Designing an antibody Fv against the transcriptional repressor SdpR

The binder covers a surface of SdpR formed by several helices, a connecting loop and a little strand, where alanines and leucines lie beside charged side chains.

Target sequence: MFEKIHNHSVMDSKKLDLVFSALSDATRRGILANLALGERTVHELTAAFDISQPAVSRHLRVLDSAGLVKREKRGRETFVTAATETAAEAAHWLAHYVDFWTAHFDQMDAILTKQKERPDDR

Starting design: VH: EVQLVQSGAEVKKPGASVKVSCKASGYTFTRYDIHWVRQAPGQGLEWIGGIIPYYGTTKYRRKFQGRVTMTADTSTSTVYMELSSLRSEDTAVYYCTRVGIEDVYPFFDYWGQGTLVTVSS VL: DVQVTQSPSSLSASVGDRVTITCRSSQSISNFFGFNFLSWYLHKPGKAPQLLIYGASYRASGVPDRFSGSGSGTDFTLTISSLQPEDFATYYCLQLYDGLFTFGQGTKVEIK

Folding the sequences together gives this model.
């Protein structure tokens, strides 16, 4: 954990907001799933969804602004790939959040268990 | 109901080619990749490659590069896999399968019944 | 060039037994927020493979509760909490990494 934080810039709050906002949409998550299968053109991505190509392009702009995809024009086609570095940074933040709350839940559970073992006789 | 129906068993000689078909029904054919998986006798499952049906874009495991060709016909909702320069080691049951997606996860959700290809002298 | 190794290669068990199968990848397959591109399949002779688990831990539709998956990164586990007669089969994990699918070599679960 500390090595990953040290080796990668701590994601700022604004970038983190963009990542979670981008991932809050089912179509955008489906785009990322298609990109797990490899590089895709905008046209190939559009074929996977029941929405217009302009709508897919808007989703890609949101993902791009969050740093979750990269777009590259090659001739007449735009190729899209998943950008794994930003995803790794966001995943690292979530892992820290989970560790924090797990430690707090364990502490709360210990307190509640001690109260059970020595109930108040009042 | 999603169905993938494959062509019948084939017997081939070494050096020949085989073309297996996979007809899809019950869903929008162009929205899902179709992949191919085989199992040789006494062996495990082996991924061969896949195709994006609408555009014909393919990706193959390196072992099969140069010997396998996948095509799709959107008018008949059918994918074809052709394997050339057959060897006895290519004797297997060949499956087509659909790549389903749930949330961010791709997986093989529906499978064809399998096509036995036998390569013998 | 990811390698996927299942353990054990085979096992014998009785109806009602708890069965655990492991799948180890030569590279971490967690992606994005720790999403694991790993699925588990059941395969019986003469039948097509059947999806059991996707995303390392999510049961596919219609899969009984006795099947569960866990793990992340490089190490994954399929557990059958109480083996049933219909569960004697060969089980495969399937990894997706860099657009390539790779099966484990399989684990044959046989009746004791």
């Amino acid at each position: 954990m500390f090595e990953k934080i040290h080796n990668h810039s701590v994601m700022d709050s604004k970038k983190l907001d963009l990542v979670f906002s981008a991932l809050s949409d089912a179509t955008r998550r489906g785009i990322l799933a298609n990109l797990a299968l490899g590089e895709r053109t905008v046209h190939e991505l559009t074929a996977a969804f029941d929405i217009s190509q302009p709508a897919v392009s808007r989703h890609l702009r949101v993902l791009d602004s969050a740093g979750l995809v990269k777009r590259e024009k090659r001739g007449r086609e735009t190729f899209v790939t998943a950008a794994t570095e930003t995803a790794a940074e966001a995943a690292h933040w979530l892992a820290h959040y989970v560790d924090f709350w797990t430690a707090h839940f364990d502490q709360m559970d210990a307190i509640l268990t001690k109260q059970k073992e020595r109930p108040d006789d009042r | 109901e999603v169905q993938l129906v494959q062509s019948g068993a084939e017997v081939k000689k070494p050096g020949a080619s085989v073309k297996v078909s996979c007809k899809a029904s019950g869903y929008t054919f162009t929205r899902y990749d179709i992949h191919w998986v085989r199992q040789a006798p006494g062996q495990g499952l082996e991924w061969i490659g896949g195709i994006i049906p609408y555009y014909g874009t393919t990706k193959y495991r390196r072992k099969f590069q140069g010997r396998v060709t996948m095509t799709a016909d959107t008018s008949t909702s059918t994918v074809y896999m052709e394997l050339s320069s057959l060897r006895s080691e290519d004797t297997a049951v060949y499956y087509c399968t659909r790549v389903g997606i749930e949330d961010v996860y791709p997986f093989f959700d529906y499978w064809g019944q399998g096509t036995l290809v036998t390569v013998s002298s | 060039d990811v390698q996927v190794t299942q353990s054990p290669s085979s096992l014998s068990a009785s109806v009602g037994d708890r069965v655990t199968i492991t799948c180890r990848s030569s590279q971490s397959i967690s992606n994005f927020f720790g999403f694991n591109f790993l699925s588990w399949y059941l395969h019986k002779p003469g039948k097509a493979p059947q999806l059991l688990i996707y995303g390392a831990s999510y049961r596919a539709s219609g899969v009984p509760d006795r099947f569960s998956g866990s793990g992340s990164g490089t190490d994954f586990t399929l557990t059958i909490s109480s083996l049933q007669p219909e569960d004697f089969a060969t089980y495969y994990c399937l990894q997706l990494y860099d657009g390539l699918f790779t099966f484990g070599q399989g684990t044959k679960v046989e009746i004791k």

All structures and outcomes here are computed rather than measured, so read every effect on binding as a prediction. Numbering is sequential along each chain. Each step makes substitutions in the parent, the best design so far, and is compared with it.

1. Does predicted binding rise with heavy-chain Y55K + light-chain G99H, where the tyrosine rests against target His43 and Glu44 and the glycine grazes target Ala36, Leu37 and Gly38? No, it stays about level, and the parent is kept. The lysine forms a salt bridge with target Glu77, the histidine meets Leu37 and Gly38, and heavy-chain Tyr54 takes over His43 and Glu44. Gains and losses may cancel.

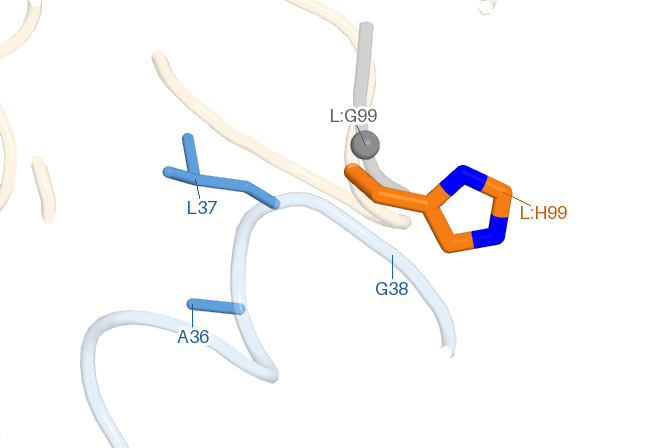
Light-chain G99H by target Ala36, Leu37 and Gly38, with the old side chain gray, the new orange and the target blue. Dashes in these pictures mark polar contacts in a single prediction; the text follows the consensus of the predictions, so the two can differ.

2. Is heavy-chain T57M, replacing a threonine hydrogen-bonded to target Glu44, better, worse or a tie? Far worse in the prediction, so it is dropped. The variant cannot be placed reliably on the target. Methionine is longer and has no hydroxyl, which suggests that a small hydrogen-bond donor matters here.

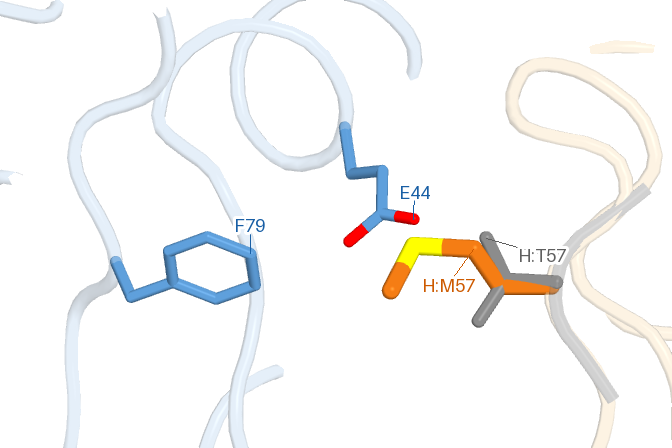
Heavy-chain T57M laid onto the parent's pose, near target Glu44 and Phe79.

3. Should heavy-chain D33Y, which removes a salt bridge to target Arg40, leave binding intact or change it? It is predicted to change it greatly for the worse, and the parent stays. No dependable binding arrangement emerges. Lost charge, added bulk or both could be responsible.

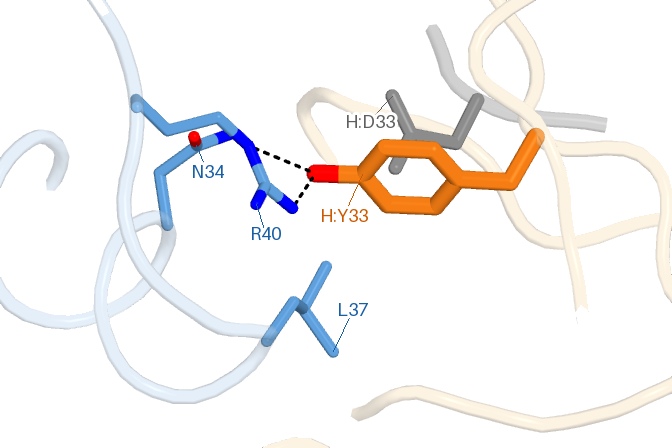
Heavy-chain D33Y with target Asn34, Leu37 and Arg40.

4. Is light-chain G99H alone, at the glycine skimming target Ala36, Leu37 and Gly38, good or bad for binding? Very bad, as modelled, and the glycine stays. The binder's placement becomes uncertain. Histidine may crowd the target loop, yet it is accommodated alongside heavy-chain Y55K in step 1, so its cost seems to depend on context.

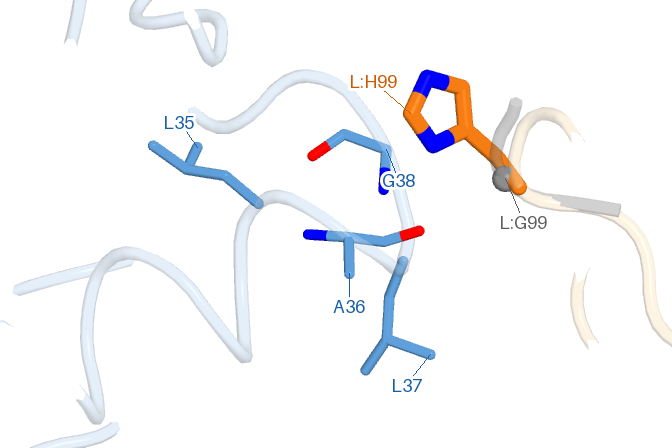
Light-chain G99H beside target Leu35 through Gly38.

5. Does predicted binding rise with heavy-chain D33E+Y55H, where the aspartate pairs with target Arg40 and the tyrosine leans on target His43 and Glu44? No, it falls, and neither is kept. Glutamate retains the salt bridge and touches target Leu37, while histidine hydrogen-bonds to Glu44. Among other shifts, heavy-chain Asp103 loses its salt bridge to target Arg29. This step cannot separate the two substitutions' effects.

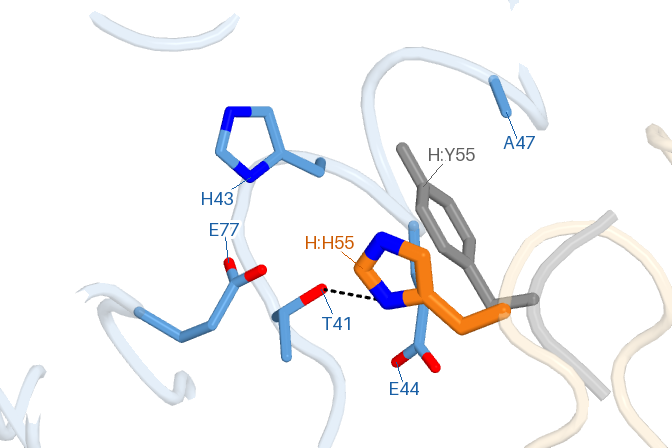
Heavy-chain Y55H near target His43, Glu44 and Glu77.

6. Is heavy-chain R31Y+P106E better, worse or a tie, given that the arginine touches target Ala48 and pairs with target Asp50, while the proline sits against target Leu37? Much worse by prediction, so both are discarded. The modelled complex is too uncertain to read. Losing a salt bridge and putting a charge beside leucine are both plausible causes.

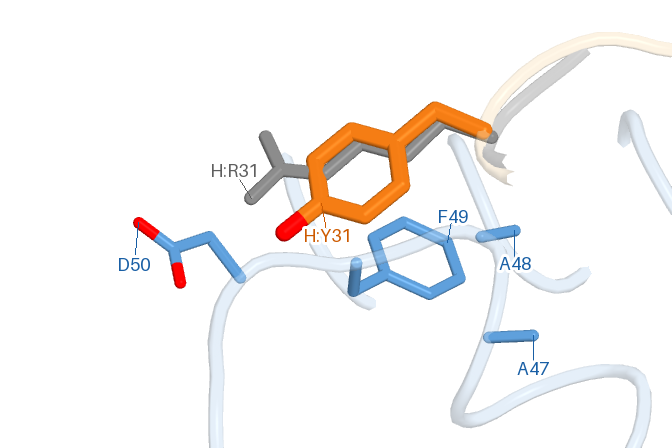
Heavy-chain R31Y overlaid on the parent's pose, by target Ala47 through Asp50.

7. Should binding survive light-chain F101G, which removes a ring lying against target Leu37? It is expected to suffer badly, and the parent stands. No trustworthy fit is found. Glycine probably leaves a hollow in the hydrophobic cluster around that leucine and may loosen the binder's loop.

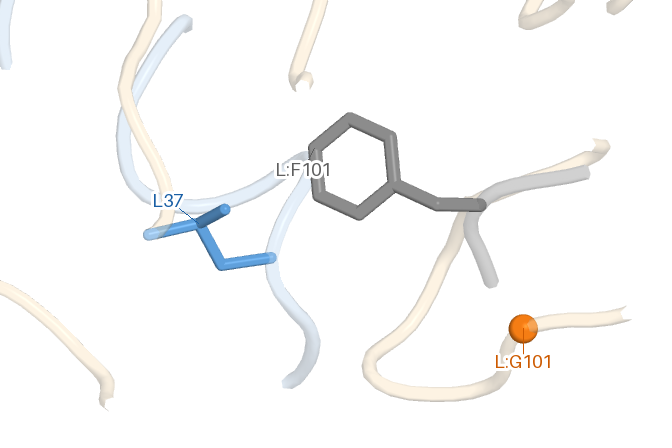
Light-chain F101G with target Leu37.

8. Good or bad for binding: heavy-chain Y54K, at a tyrosine contacting target Ala47? Good, in the prediction, and this becomes the parent. Lysine keeps the contact, while heavy-chain Arg31 trades its salt bridge with target Asp50 for a hydrogen bond to the backbone of target Ala48. A positive charge may suit this acidic neighborhood, although the lysine forms no salt bridge.

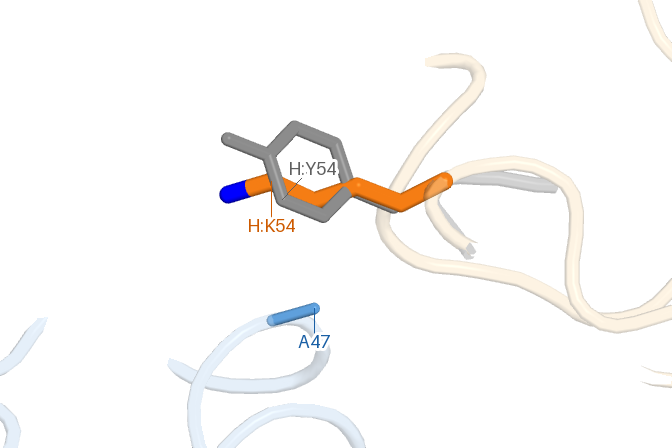
Heavy-chain Y54K with target Ala47.

9. Does predicted binding rise with heavy-chain D33E alone, lengthening the partner of target Arg40? No, it falls, so aspartate remains. The salt bridge survives, and heavy-chain Arg31 switches from the backbone of target Ala48 back to target Asp50. Since the charge is unchanged, side-chain length probably matters too.

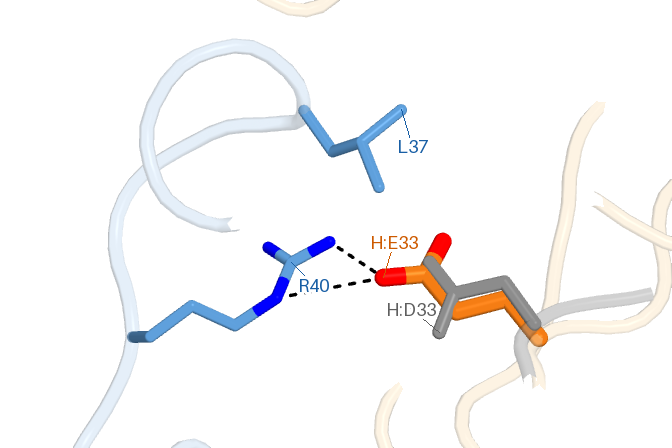
Heavy-chain D33E by target Leu37 and Arg40.

10. Better, worse or a tie: heavy-chain R31K + light-chain G34L, where the arginine bonds to the backbone of target Ala48 and the glycine just brushes target Ala91? Better, as computed, and both carry forward. Lysine forms a salt bridge with target Asp50, and leucine nestles against target Ala91 and Leu94, though light-chain Phe33 leaves target Leu23. The gain could come from the charge pair, the new hydrophobic contact or both.

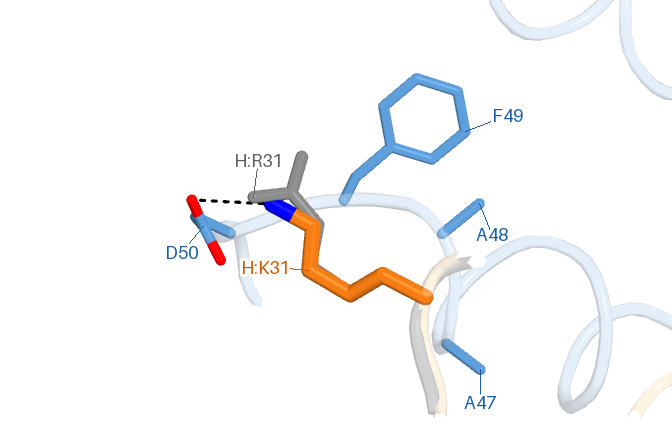
Heavy-chain R31K near target Ala48 and Asp50.

11. Should heavy-chain Y55G, removing the ring that lies on target His43 and Glu44, leave binding intact or change it? The prediction is a change for the better, giving a new parent. The binder shifts, and the backbones of heavy-chain Gly55 and Gly56 hydrogen-bond to Glu44. Heavy-chain Lys54 settles against target Glu44 and Ala47, while heavy-chain Asp103 loses its salt bridge to target Arg29. Small, flexible glycine probably lets the loop approach the carboxylate.

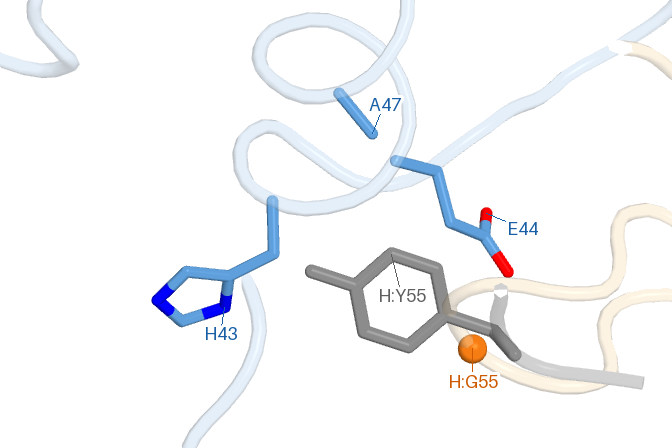
Heavy-chain Y55G with target His43, Glu44 and Ala47.

12. Is heavy-chain I52E, at an isoleucine resting on target Arg40 and Glu44, good or bad for binding? Bad, as modelled, so it is not kept. Glutamate touches both residues but brings its negative charge close to Glu44, making repulsion the likely cause. Heavy-chain Val104 also loses contact with target Ala33.

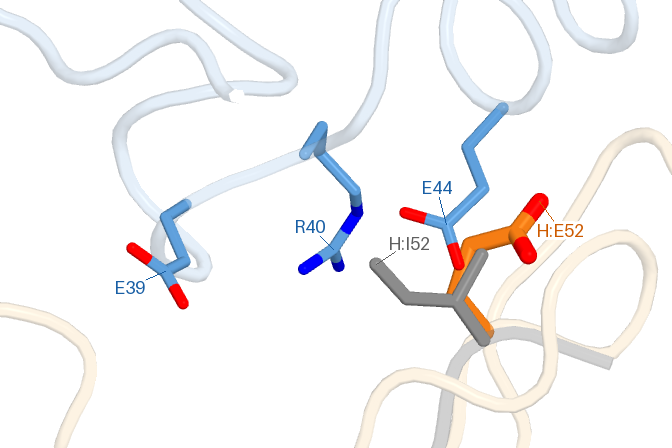
Heavy-chain I52E by target Glu39, Arg40 and Glu44.

13. Does predicted binding rise with heavy-chain V104T, at a valine touching target Arg29 and Ala33? No, it is roughly flat, and the parent stays. Threonine keeps only Arg29, and light-chain Leu34 slips away from target Ala91. Threonine's similar shape may suffice beside a charged residue.

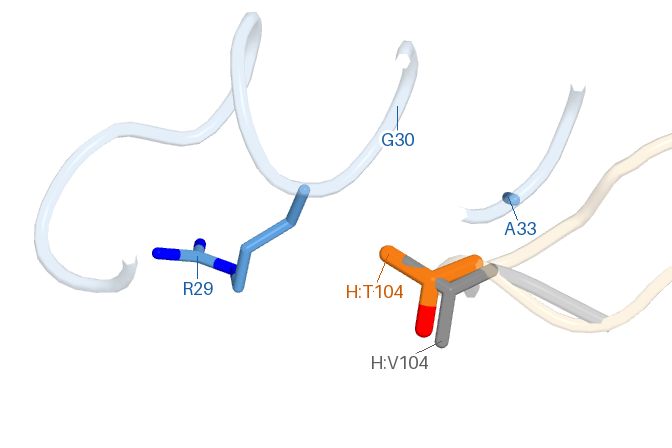
Heavy-chain V104T near target Arg29, Gly30 and Ala33.

14. Is heavy-chain I52N, again replacing the isoleucine against target Arg40 and Glu44, better, worse or a tie? About a tie in the prediction, so isoleucine remains. Neutral asparagine holds both contacts, suggesting that the trouble in step 12 is charge rather than polarity.

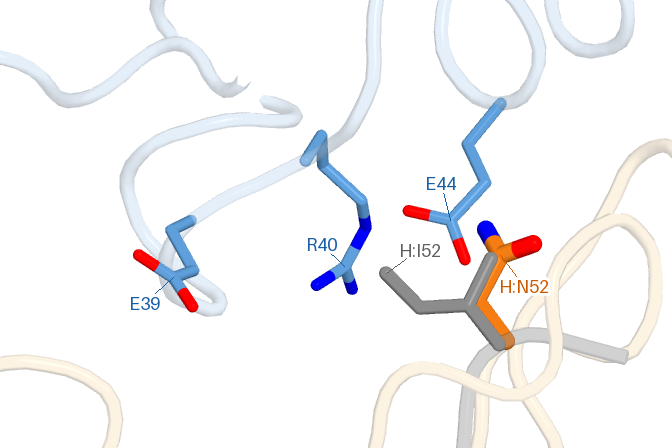
Heavy-chain I52N by target Glu39, Arg40 and Glu44.

15. Should heavy-chain P106L, at the proline against target Leu37, leave binding intact or change it? It is expected to leave it about intact, and the parent is retained. Leucine preserves the nonpolar contact, which may be enough, although heavy-chain Gly56 loses its bond to target Glu44 and heavy-chain Ile101 parts from target Ala33 and Asn34.

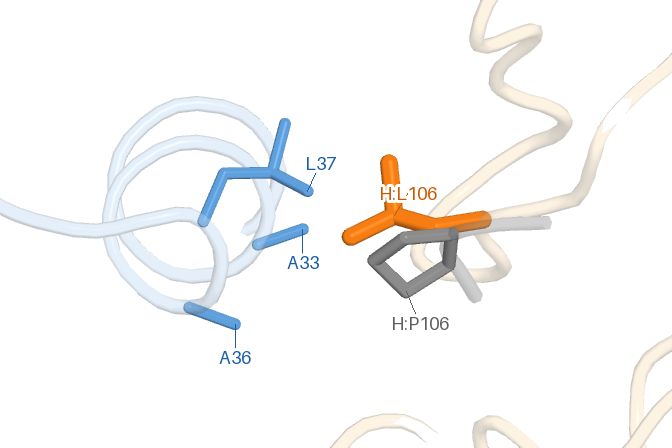
Heavy-chain P106L with target Ala33, Ala36 and Leu37.

The best design comes from step 11 and carries heavy-chain R31K+Y54K+Y55G and light-chain G34L. It is predicted to bind far better than the start, with a confidently modelled interface.

Final design: VH: EVQLVQSGAEVKKPGASVKVSCKASGYTFTKYDIHWVRQAPGQGLEWIGGIIPKGGTTKYRRKFQGRVTMTADTSTSTVYMELSSLRSEDTAVYYCTRVGIEDVYPFFDYWGQGTLVTVSS VL: DVQVTQSPSSLSASVGDRVTITCRSSQSISNFFLFNFLSWYLHKPGKAPQLLIYGASYRASGVPDRFSGSGSGTDFTLTISSLQPEDFATYYCLQLYDGLFTFGQGTKVEIK

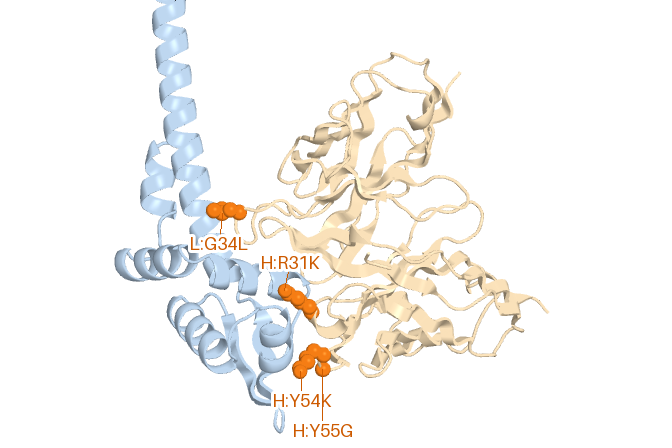
The final complex, with the target pale blue, the binder pale orange and side chains that differ from the start as orange spheres.

What does SdpR want from a binder? The predictions favor nonpolar cover for target Ala36 and Leu37, supplied by light-chain Phe101 and its neighbors and by proline or leucine at heavy-chain 106. On the heavy chain they also favor Asp33 facing target Arg40, and Thr57 with a glycine-rich backbone bonding to target Glu44, flanked by heavy-chain Lys54 and a neutral residue at 52. Heavy-chain Lys31 at target Asp50 and light-chain Leu34 at target Ala91 and Leu94 are favored together, but untested separately.

The predictions argue against enlarging heavy-chain Asp33, putting methionine at heavy-chain 57, placing an acid beside target Glu44, stripping the ring from light-chain Phe101, or introducing histidine at light-chain 99 on its own.